The target is a bacterial transcriptional regulator protein, or possibly one domain of it: MKDLKNALDLENYIVNDLKTDEDIKLYLNANLKDYLEDGDFNSFCRALEIVIKAKDTVAGFAQKAGISRTHLYSIFKNEKEPKFSTVVKIFQELGYELEIA

The starting design is a 77-residue minibinder: SEEEIEKFVKELEKAIKTKDFFRVLEIMDEASEKLGLKKAIEILKKAKEKYMEKTGKESVSPMVDYILGYYEKLLSQ

Predicted starting complex, target first:
Amino acid sequence: MKDLKNALDLENYIVNDLKTDEDIKLYLNANLKDYLEDGDFNSFCRALEIVIKAKDTVAGFAQKAGISRTHLYSIFKNEKEPKFSTVVKIFQELGYELEIA
Amino acid sequence: SEEEIEKFVKELEKAIKTKDFFRVLEIMDEASEKLGLKKAIEILKKAKEKYMEKTGKESVSPMVDYILGYYEKLLSQ
């Protein structure tokens, strides 16, 4: 259980460091860059979970975004890959727009 | 020992490359138990540097830097 405790403590450390919208944006962009390089979507989903916890609770975020809480947790546990429409809902609720530059 | 240090460095390089961050935490805990927390942090920094040198990347996953910060906070307590 030591490794689980360290993982939870690390998550809290990161959540507490993500204080401003700019910090969150930099964190997400760094993780998105990593995803675009190696295709590791599961790691990107972990980054989304951390950002959501920095701004809200998972339950509160799910309600606001119109995503079931069970579905959102399954995405974070890598038990289900989300549809692109679900990813868009998450970004929109975080306050972001997707565009082709 | 130098052999143990190099073993931990290589294991951490592999875990960083594969983004197995739970494994990074396991290795850090083992290195901390055997060599002390300060040395474990030095080993992770060395593994990060070697990964960046071998890949030519200017950065690593943000998780590696957060893990370093987390253990440095533990050291300061």
């Amino acid at each position: 259980m030591k490794d689980l405790k360290n993982a939870l403590d690390l998550e809290n450390y990161i959540v507490n460091d993500l204080k401003t919208d700019e910090d969150i944006k930099l964190y997400l962009n760094a993780n998105l860059k990593d995803y675009l390089e190696d295709g590791d979507f599961n790691s990107f989903c972990r980054a989304l979970e951390i950002v959501i916890k920095a701004k809200d609770t998972v339950a509160g975020f799910a309600q606001k975004a119109g995503i079931s809480r069970t579905h959102l947790y399954s995405i974070f546990k890598n038990e289900k890959e989300p549809k692109f429409s679900t990813v868009v809902k998450i970004f929109q609720e975080l306050g972001y727009e997707l565009e082709i530059a | 020992s130098e052999e143990e240090i190099e073993k931990f460095v290589k294991e951490l390089e592999k875990a960083i490359k594969t983004k197995d961050f739970f494994r990074v935490l396991e290795i850090m805990d083992e290195a901390s138990e055997k060599l002390g927390l300060k040395k474990a942090i030095e080993i992770l920094k060395k593994a990060k540097e070697k990964y960046m040198e071998k890949t030519g990347k200017e950065s690593v996953s943000p998780m590696v830097d957060y893990i370093l910060g987390y253990y440095e906070k533990l050291l300061s307590q």

The site combines a hydrophobic patch, around target L10, Y13, I14 and Y27, with an acidic stretch that includes target D34, E37 and D38. Binder helix 4 lies across the patch, helix 2 meets the target's N-terminal region, and loop lysines K19 and K57 pair with the acids.

All structures and changes in binding here come from computation, not experiment. Each candidate carries mutations in the binder and is compared with the parent, the best design up to that point.

Q: How does the starting design respond to K17R in helix 1 and P62F in helix 4?

A: It ranks worse. Binder K17 has no lasting contact with the target, whereas P62 nestles against target Y27, A30 and N31. Phenylalanine may be too bulky there, but the candidate cannot be placed reliably and neither mutation is tested alone.

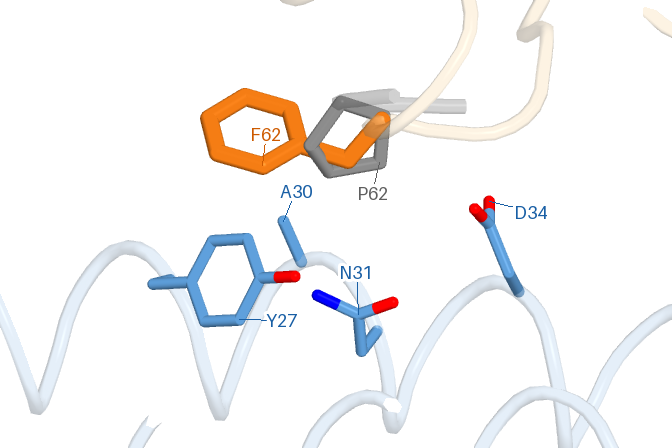
P62F near target Y27, A30, N31 and D34, with the old side chain gray, the new one orange and target residues blue. Here and below, any dashes link polar atoms that lie close in one sampled model; some don't hold up in repeat predictions, and the text doesn't count them.

Q: What does Y70D, in helix 4, do?

A: Computed binding goes down sharply. The tyrosine hydrogen-bonds to target N6 and rests against D9, L10 and Y13. No trustworthy complex emerges with aspartate, which probably covers too little of this surface and brings a negative charge near target D9.

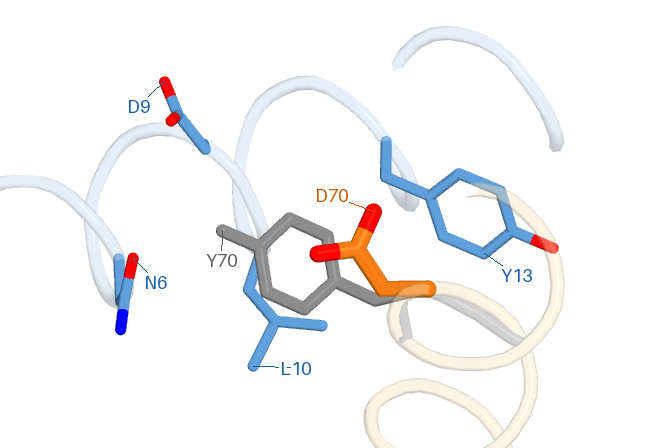
Y70D laid onto the parent's pose, with target N6, D9, L10 and Y13.

Q: Suppose Y70K is combined with K19G, in a loop. What follows?

A: The ranking is about level, and the parent stays. Glycine gives up K19's salt bridges to target D34 and D38. The binder adopts a different pose, in which K70 leaves the tyrosine's site and pairs with target D17 and D23. These new charge pairs may offset the losses.

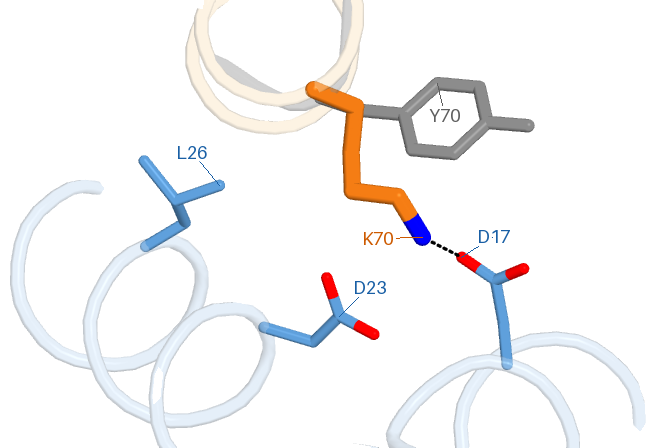
Y70K with target D17, D23 and L26, the old binder laid onto the new pose.

Q: What about S61K, in the loop before helix 4, with Y66R in that helix?

A: This candidate is far less likely to bind, by the model, and its position is uncertain. Binder S61 only grazes target D34, but Y66 lies against target Y13, I14, D17 and Y27 and hydrogen-bonds to D17. Losing that ring is a plausible cause, though S61K may contribute.

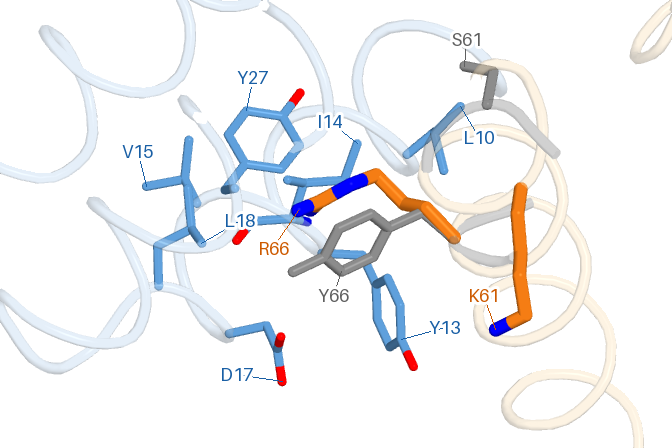
Y66R and S61K laid onto the parent's pose, near target Y13, I14, D17 and Y27.

Q: How does Y71N, in helix 4, compare with the parent?

A: It ranks about the same and is not kept. The tyrosine just brushes target N6, and asparagine makes no consistent contact. This aromatic residue seems to contribute little to the interface.

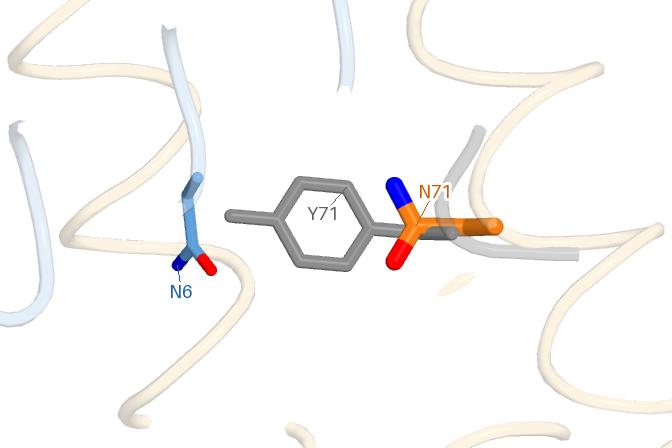
Y71N beside target N6.

Q: What is the effect of G69A, in the same helix?

A: Computed binding hardly moves. Alanine's methyl group turns a glancing contact with target Y13 into a closer one. Alanine also generally suits helices better than glycine, yet neither feature yields a clear gain, and the parent is retained.

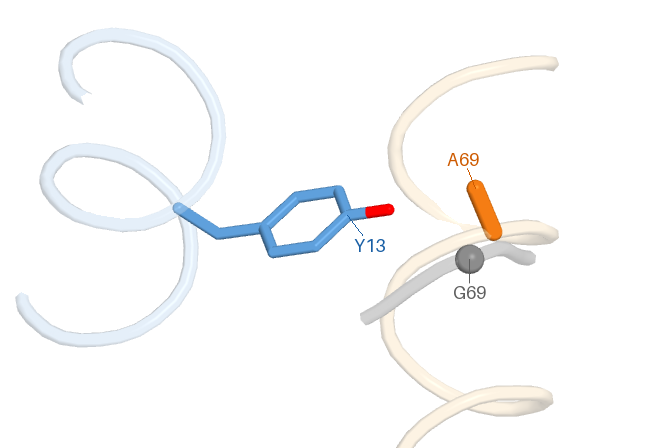
G69A beside target Y13.

Q: What happens with Y70K alone?

A: It ranks far lower, with no dependable placement. Lysine apparently cannot replace the ring's contacts with target L10 and Y13. The earlier level result therefore depends on K19G and comes with another pose, so it does not show that the two side chains are interchangeable.

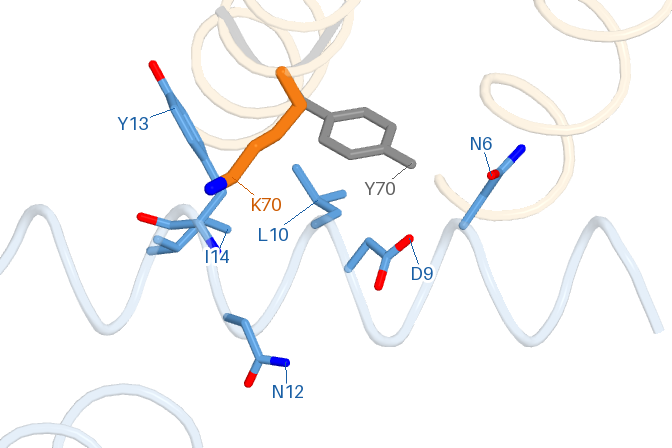
Y70K laid onto the parent's pose, near target N6, D9, L10 and Y13.

Q: How do the helix 4 neighbours P62A and M63L fare together?

A: Predicted binding falls steeply. In the parent, P62 meets target Y27, A30 and N31, while M63 reaches target L10 and I14. The new residues are still nonpolar, so shape may be the issue, but the complex is too uncertain to show which matters.

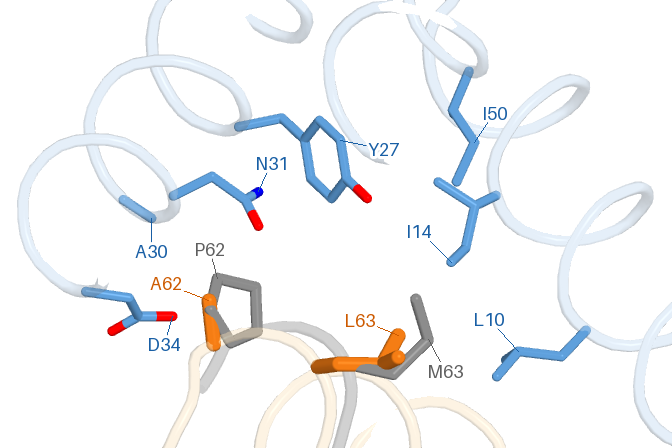
P62A and M63L near target L10, I14, Y27, A30 and N31.

Q: Where does Y70S rank?

A: It ranks lower than the parent, and its pose is unresolved. Serine retains a hydroxyl but lacks tyrosine's reach toward target N6 and its broad face for L10 and Y13. Together with the aspartate and lysine results, this suggests that the ring matters.

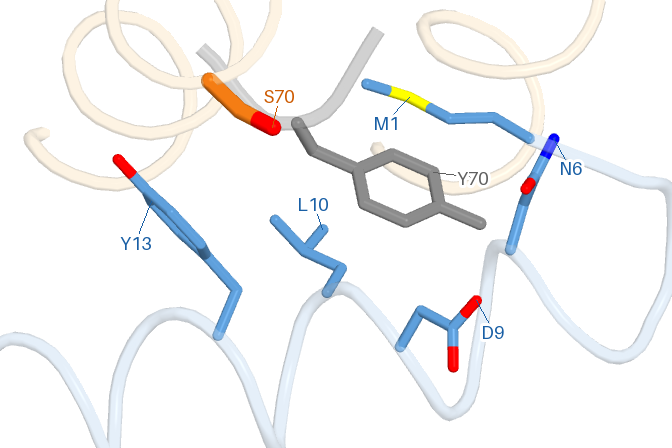
Y70S with target M1, N6, D9, L10 and Y13.

Q: And if S61K is paired with Y70W?

A: The model makes binding much less likely and finds no convincing arrangement. Tryptophan is aromatic, but it is larger than tyrosine and may fit poorly against target L10 and Y13. Lysine at binder position 61, near target D34, could also be responsible.

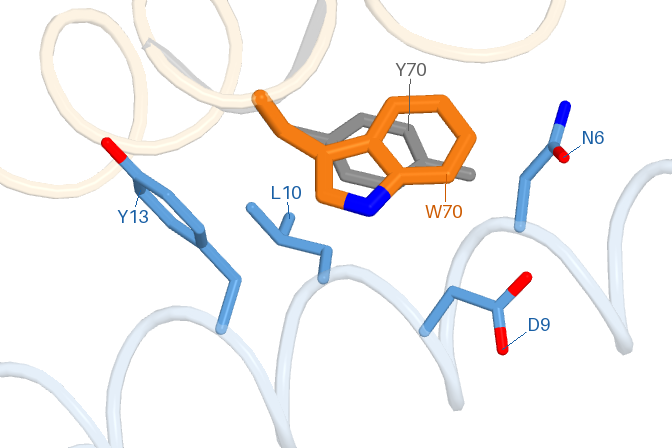
Y70W laid onto the parent's pose, with target N6, D9, L10 and Y13.

Q: What does M63L do by itself?

A: It ranks worse. Methionine sits against target L10 and I14, whereas leucine only skims target I14, Y27 and R46. Binder L25 loses target L10 and binder P62 trades target Y27 for D34, while binder E58 gains a salt bridge to target K33. A shorter, branched side chain seems to fit less well. The drop is milder than with P62A included, suggesting that losing the proline has its own cost.

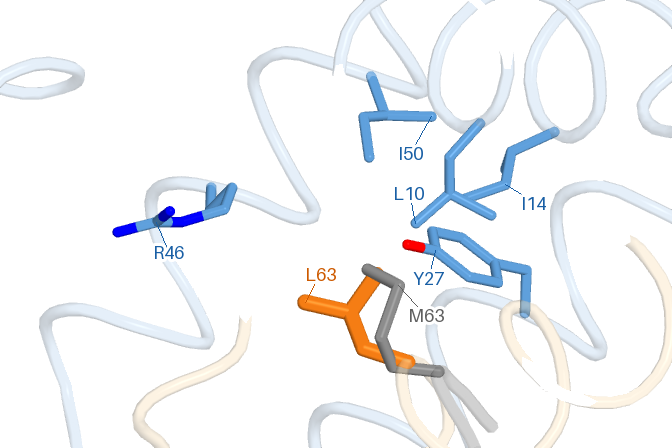
M63L among target L10, I14, Y27, R46 and I50.

Q: How does M63K compare?

A: Computed binding goes up, and this candidate becomes the parent. Lysine keeps the contact with target L10 and adds a salt bridge to target E11. Like methionine and unlike leucine, it is long and unbranched, which may explain the fit. The pose also shifts: binder F22 gains target K5 and N6, binder L25 moves from target A7 and L10 to L4, and binder E26 no longer sits close to the like charge of target D3.

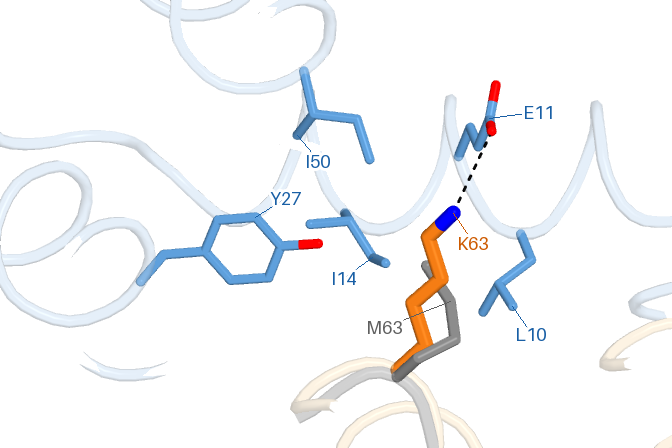
M63K among target L10, E11, I14, Y27 and I50.

Q: What comes of adding M52K, in helix 3, and S61N?

A: The pair ranks higher, and both are carried forward. Binder position 52 has no regular target contact before or after. At 61, asparagine replaces serine's faint touch on target D34 with close contact and a hydrogen bond, for which its amide is well suited. That is the visible gain, but the credit cannot be separated from M52K.

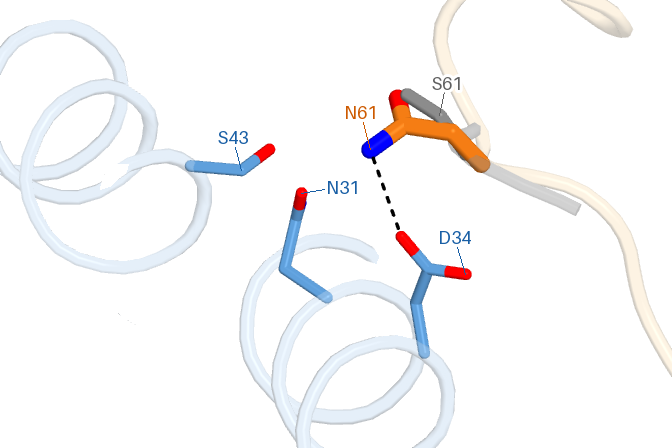
S61N with target N31, D34 and S43.

Q: How does this parent respond to Y66Q?

A: It becomes far less likely to bind, by the model, and no pose is well supported. Glutamine could in principle hydrogen-bond to target D17, as tyrosine does, but offers no ring to target Y13, I14 and Y27. This single mutation points to the value of that broad contact.

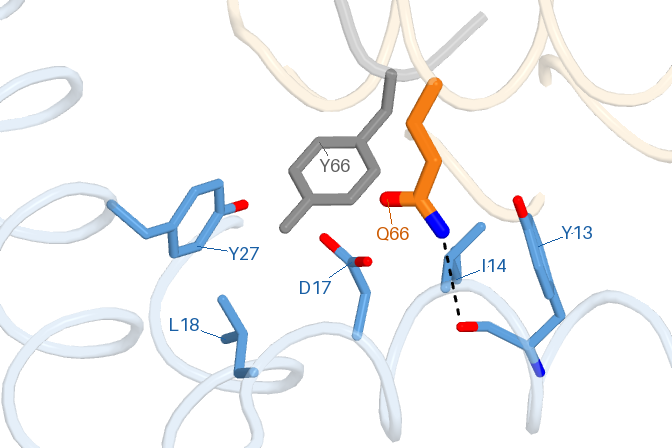
Y66Q with target Y13, I14, D17, L18 and Y27.

Q: What is the result of N61W with Y70F?

A: The candidate ranks much worse, and its docking is unclear. Tryptophan replaces the small amide that bonds to target D34. Phenylalanine removes only the hydroxyl of Y70, which in this parent lies against target M1, L4 and Y13. N61W is the more drastic change chemically, but either could be at fault.

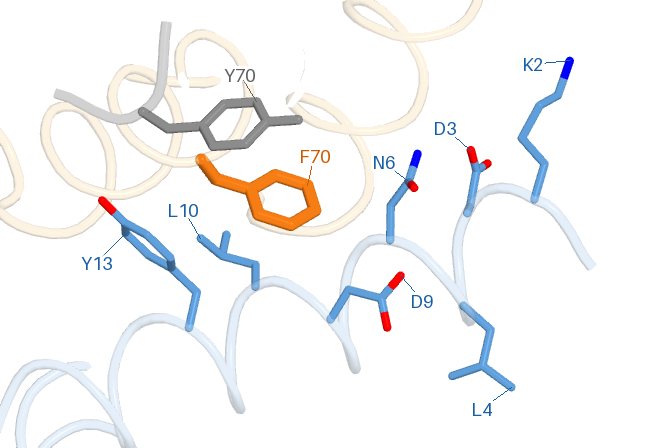
Y70F near target K2, L4, N6, L10 and Y13.

Q: How do E58A, in a loop, and Y66M fare?

A: Computed binding drops a long way, without a reliable complex to inspect. Alanine forfeits E58's salt bridge to target K33, though it also removes a negative charge near target E37. Methionine lacks both the ring and the hydroxyl of Y66. The result agrees with the other replacements at 66, although the two effects are entangled.

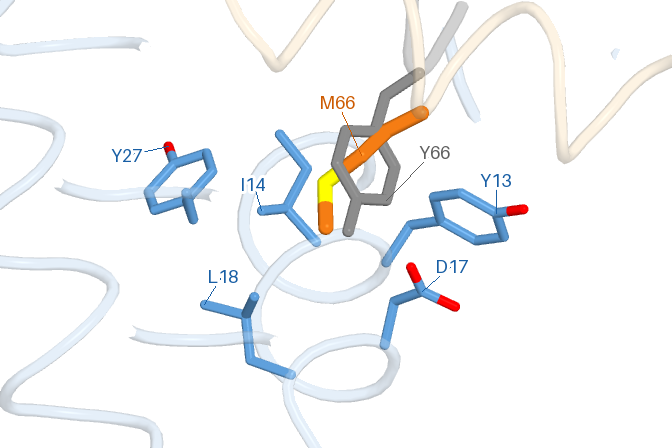
Y66M with target Y13, I14, D17, L18 and Y27.

Q: What does E11A, in binder helix 1, change?

A: The ranking is essentially unchanged, so the parent stands. Neither side chain holds a contact with the target. Elsewhere, binder K73 loses its hydrogen bond to target Y13, at no evident cost.

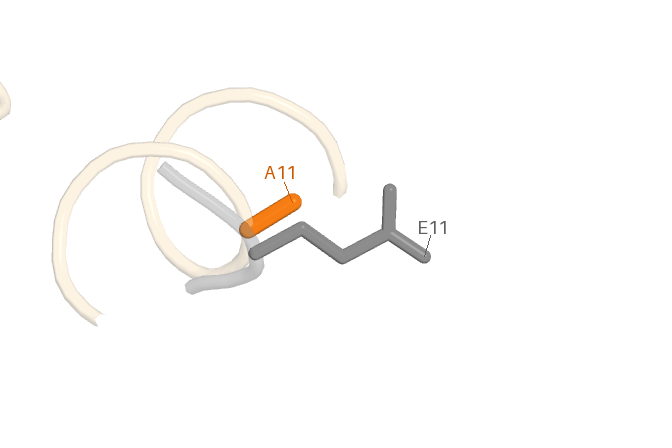
E11A, with no target residue close enough to be drawn.

Q: What about V60K, in a loop, together with K73R in helix 4?

A: They rank far lower, leaving the binder's placement in doubt. Binder V60 is marginally in touch with target D34, while K73 contacts target M1 and hydrogen-bonds to Y13. Arginine preserves the charge, and a lysine near an acid looks reasonable, so these contacts do not explain the size of the loss.

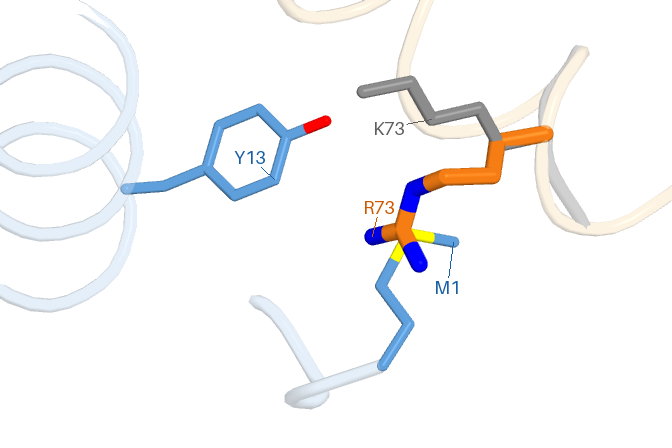
K73R laid onto the parent's pose, with target M1 and Y13.

Q: What does L25V, in helix 2, do?

A: It ranks better and is kept. Leucine contacts target L4, while the smaller valine meets both L4 and L10, perhaps by letting the helix settle differently. Binder K19 gains target S43, binder F22 gains target A7, and binder N61 adds a hydrogen bond to target N31. In exchange, binder K63 loses target L10, and binder Y66 loses target Y13 and its hydrogen bond to D17. The benefit seems to come from the whole rearrangement.

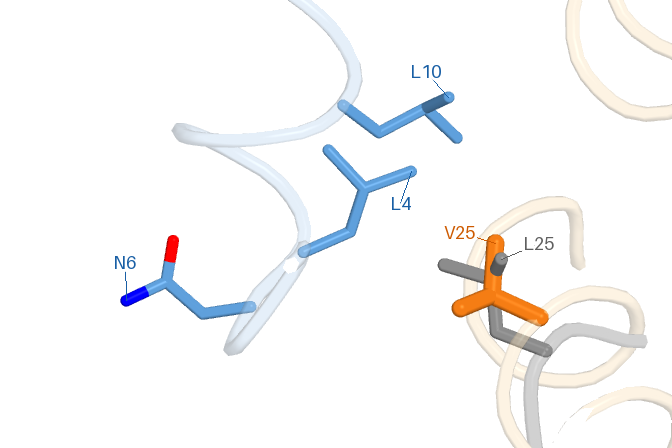
L25V with target L4, N6 and L10.

The best design carries L25V, M52K, S61N and M63K. It ranks far above the start, and its interface is predicted with confidence.

Its sequence is: SEEEIEKFVKELEKAIKTKDFFRVVEIMDEASEKLGLKKAIEILKKAKEKYKEKTGKESVNPKVDYILGYYEKLLSQ

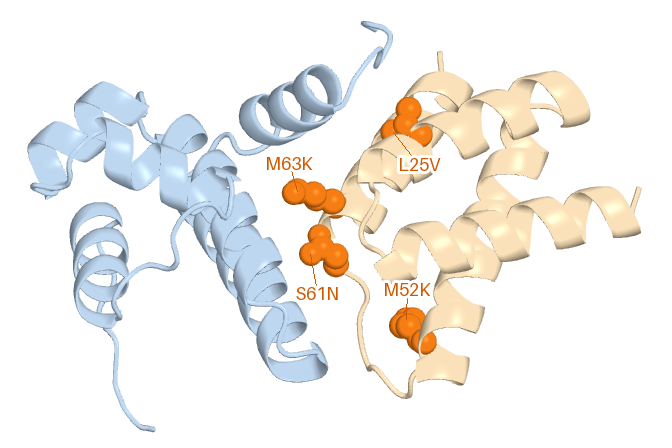
The final complex, with the target pale blue, the binder pale orange and the side chains that differ from the start as orange spheres.

For this target, the predictions favor tyrosines at binder positions 66 and 70. Y66 covers target I14, D17 and Y27, while Y70 covers target M1, L4 and Y13 and hydrogen-bonds to the backbone of K2. Around them, the preferred residues are a compact proline at 62 against target Y27, A30 and N31, and a small hydrophobic valine at 25, which joins binder I67 on target L10. Position 63 does best with a long, unbranched lysine, which ends up against target I14 without its earlier salt bridge.

Along the charged stretch, the best design uses polar loop residues. Binder K19 and K57 pair with target D34 and D38, binder E58 pairs with target K33, and binder N61 hydrogen-bonds to target N31 and D34, though none of these is tested alone.

The predictions argue against trading either tyrosine for a polar or charged non-aromatic residue, and against leucine at 63. More tentatively, since the evidence comes from paired mutations, they disfavor replacing P62 or putting lysine or tryptophan at 61. The changes tried at binder positions 11, 69 and 71 make little computed difference.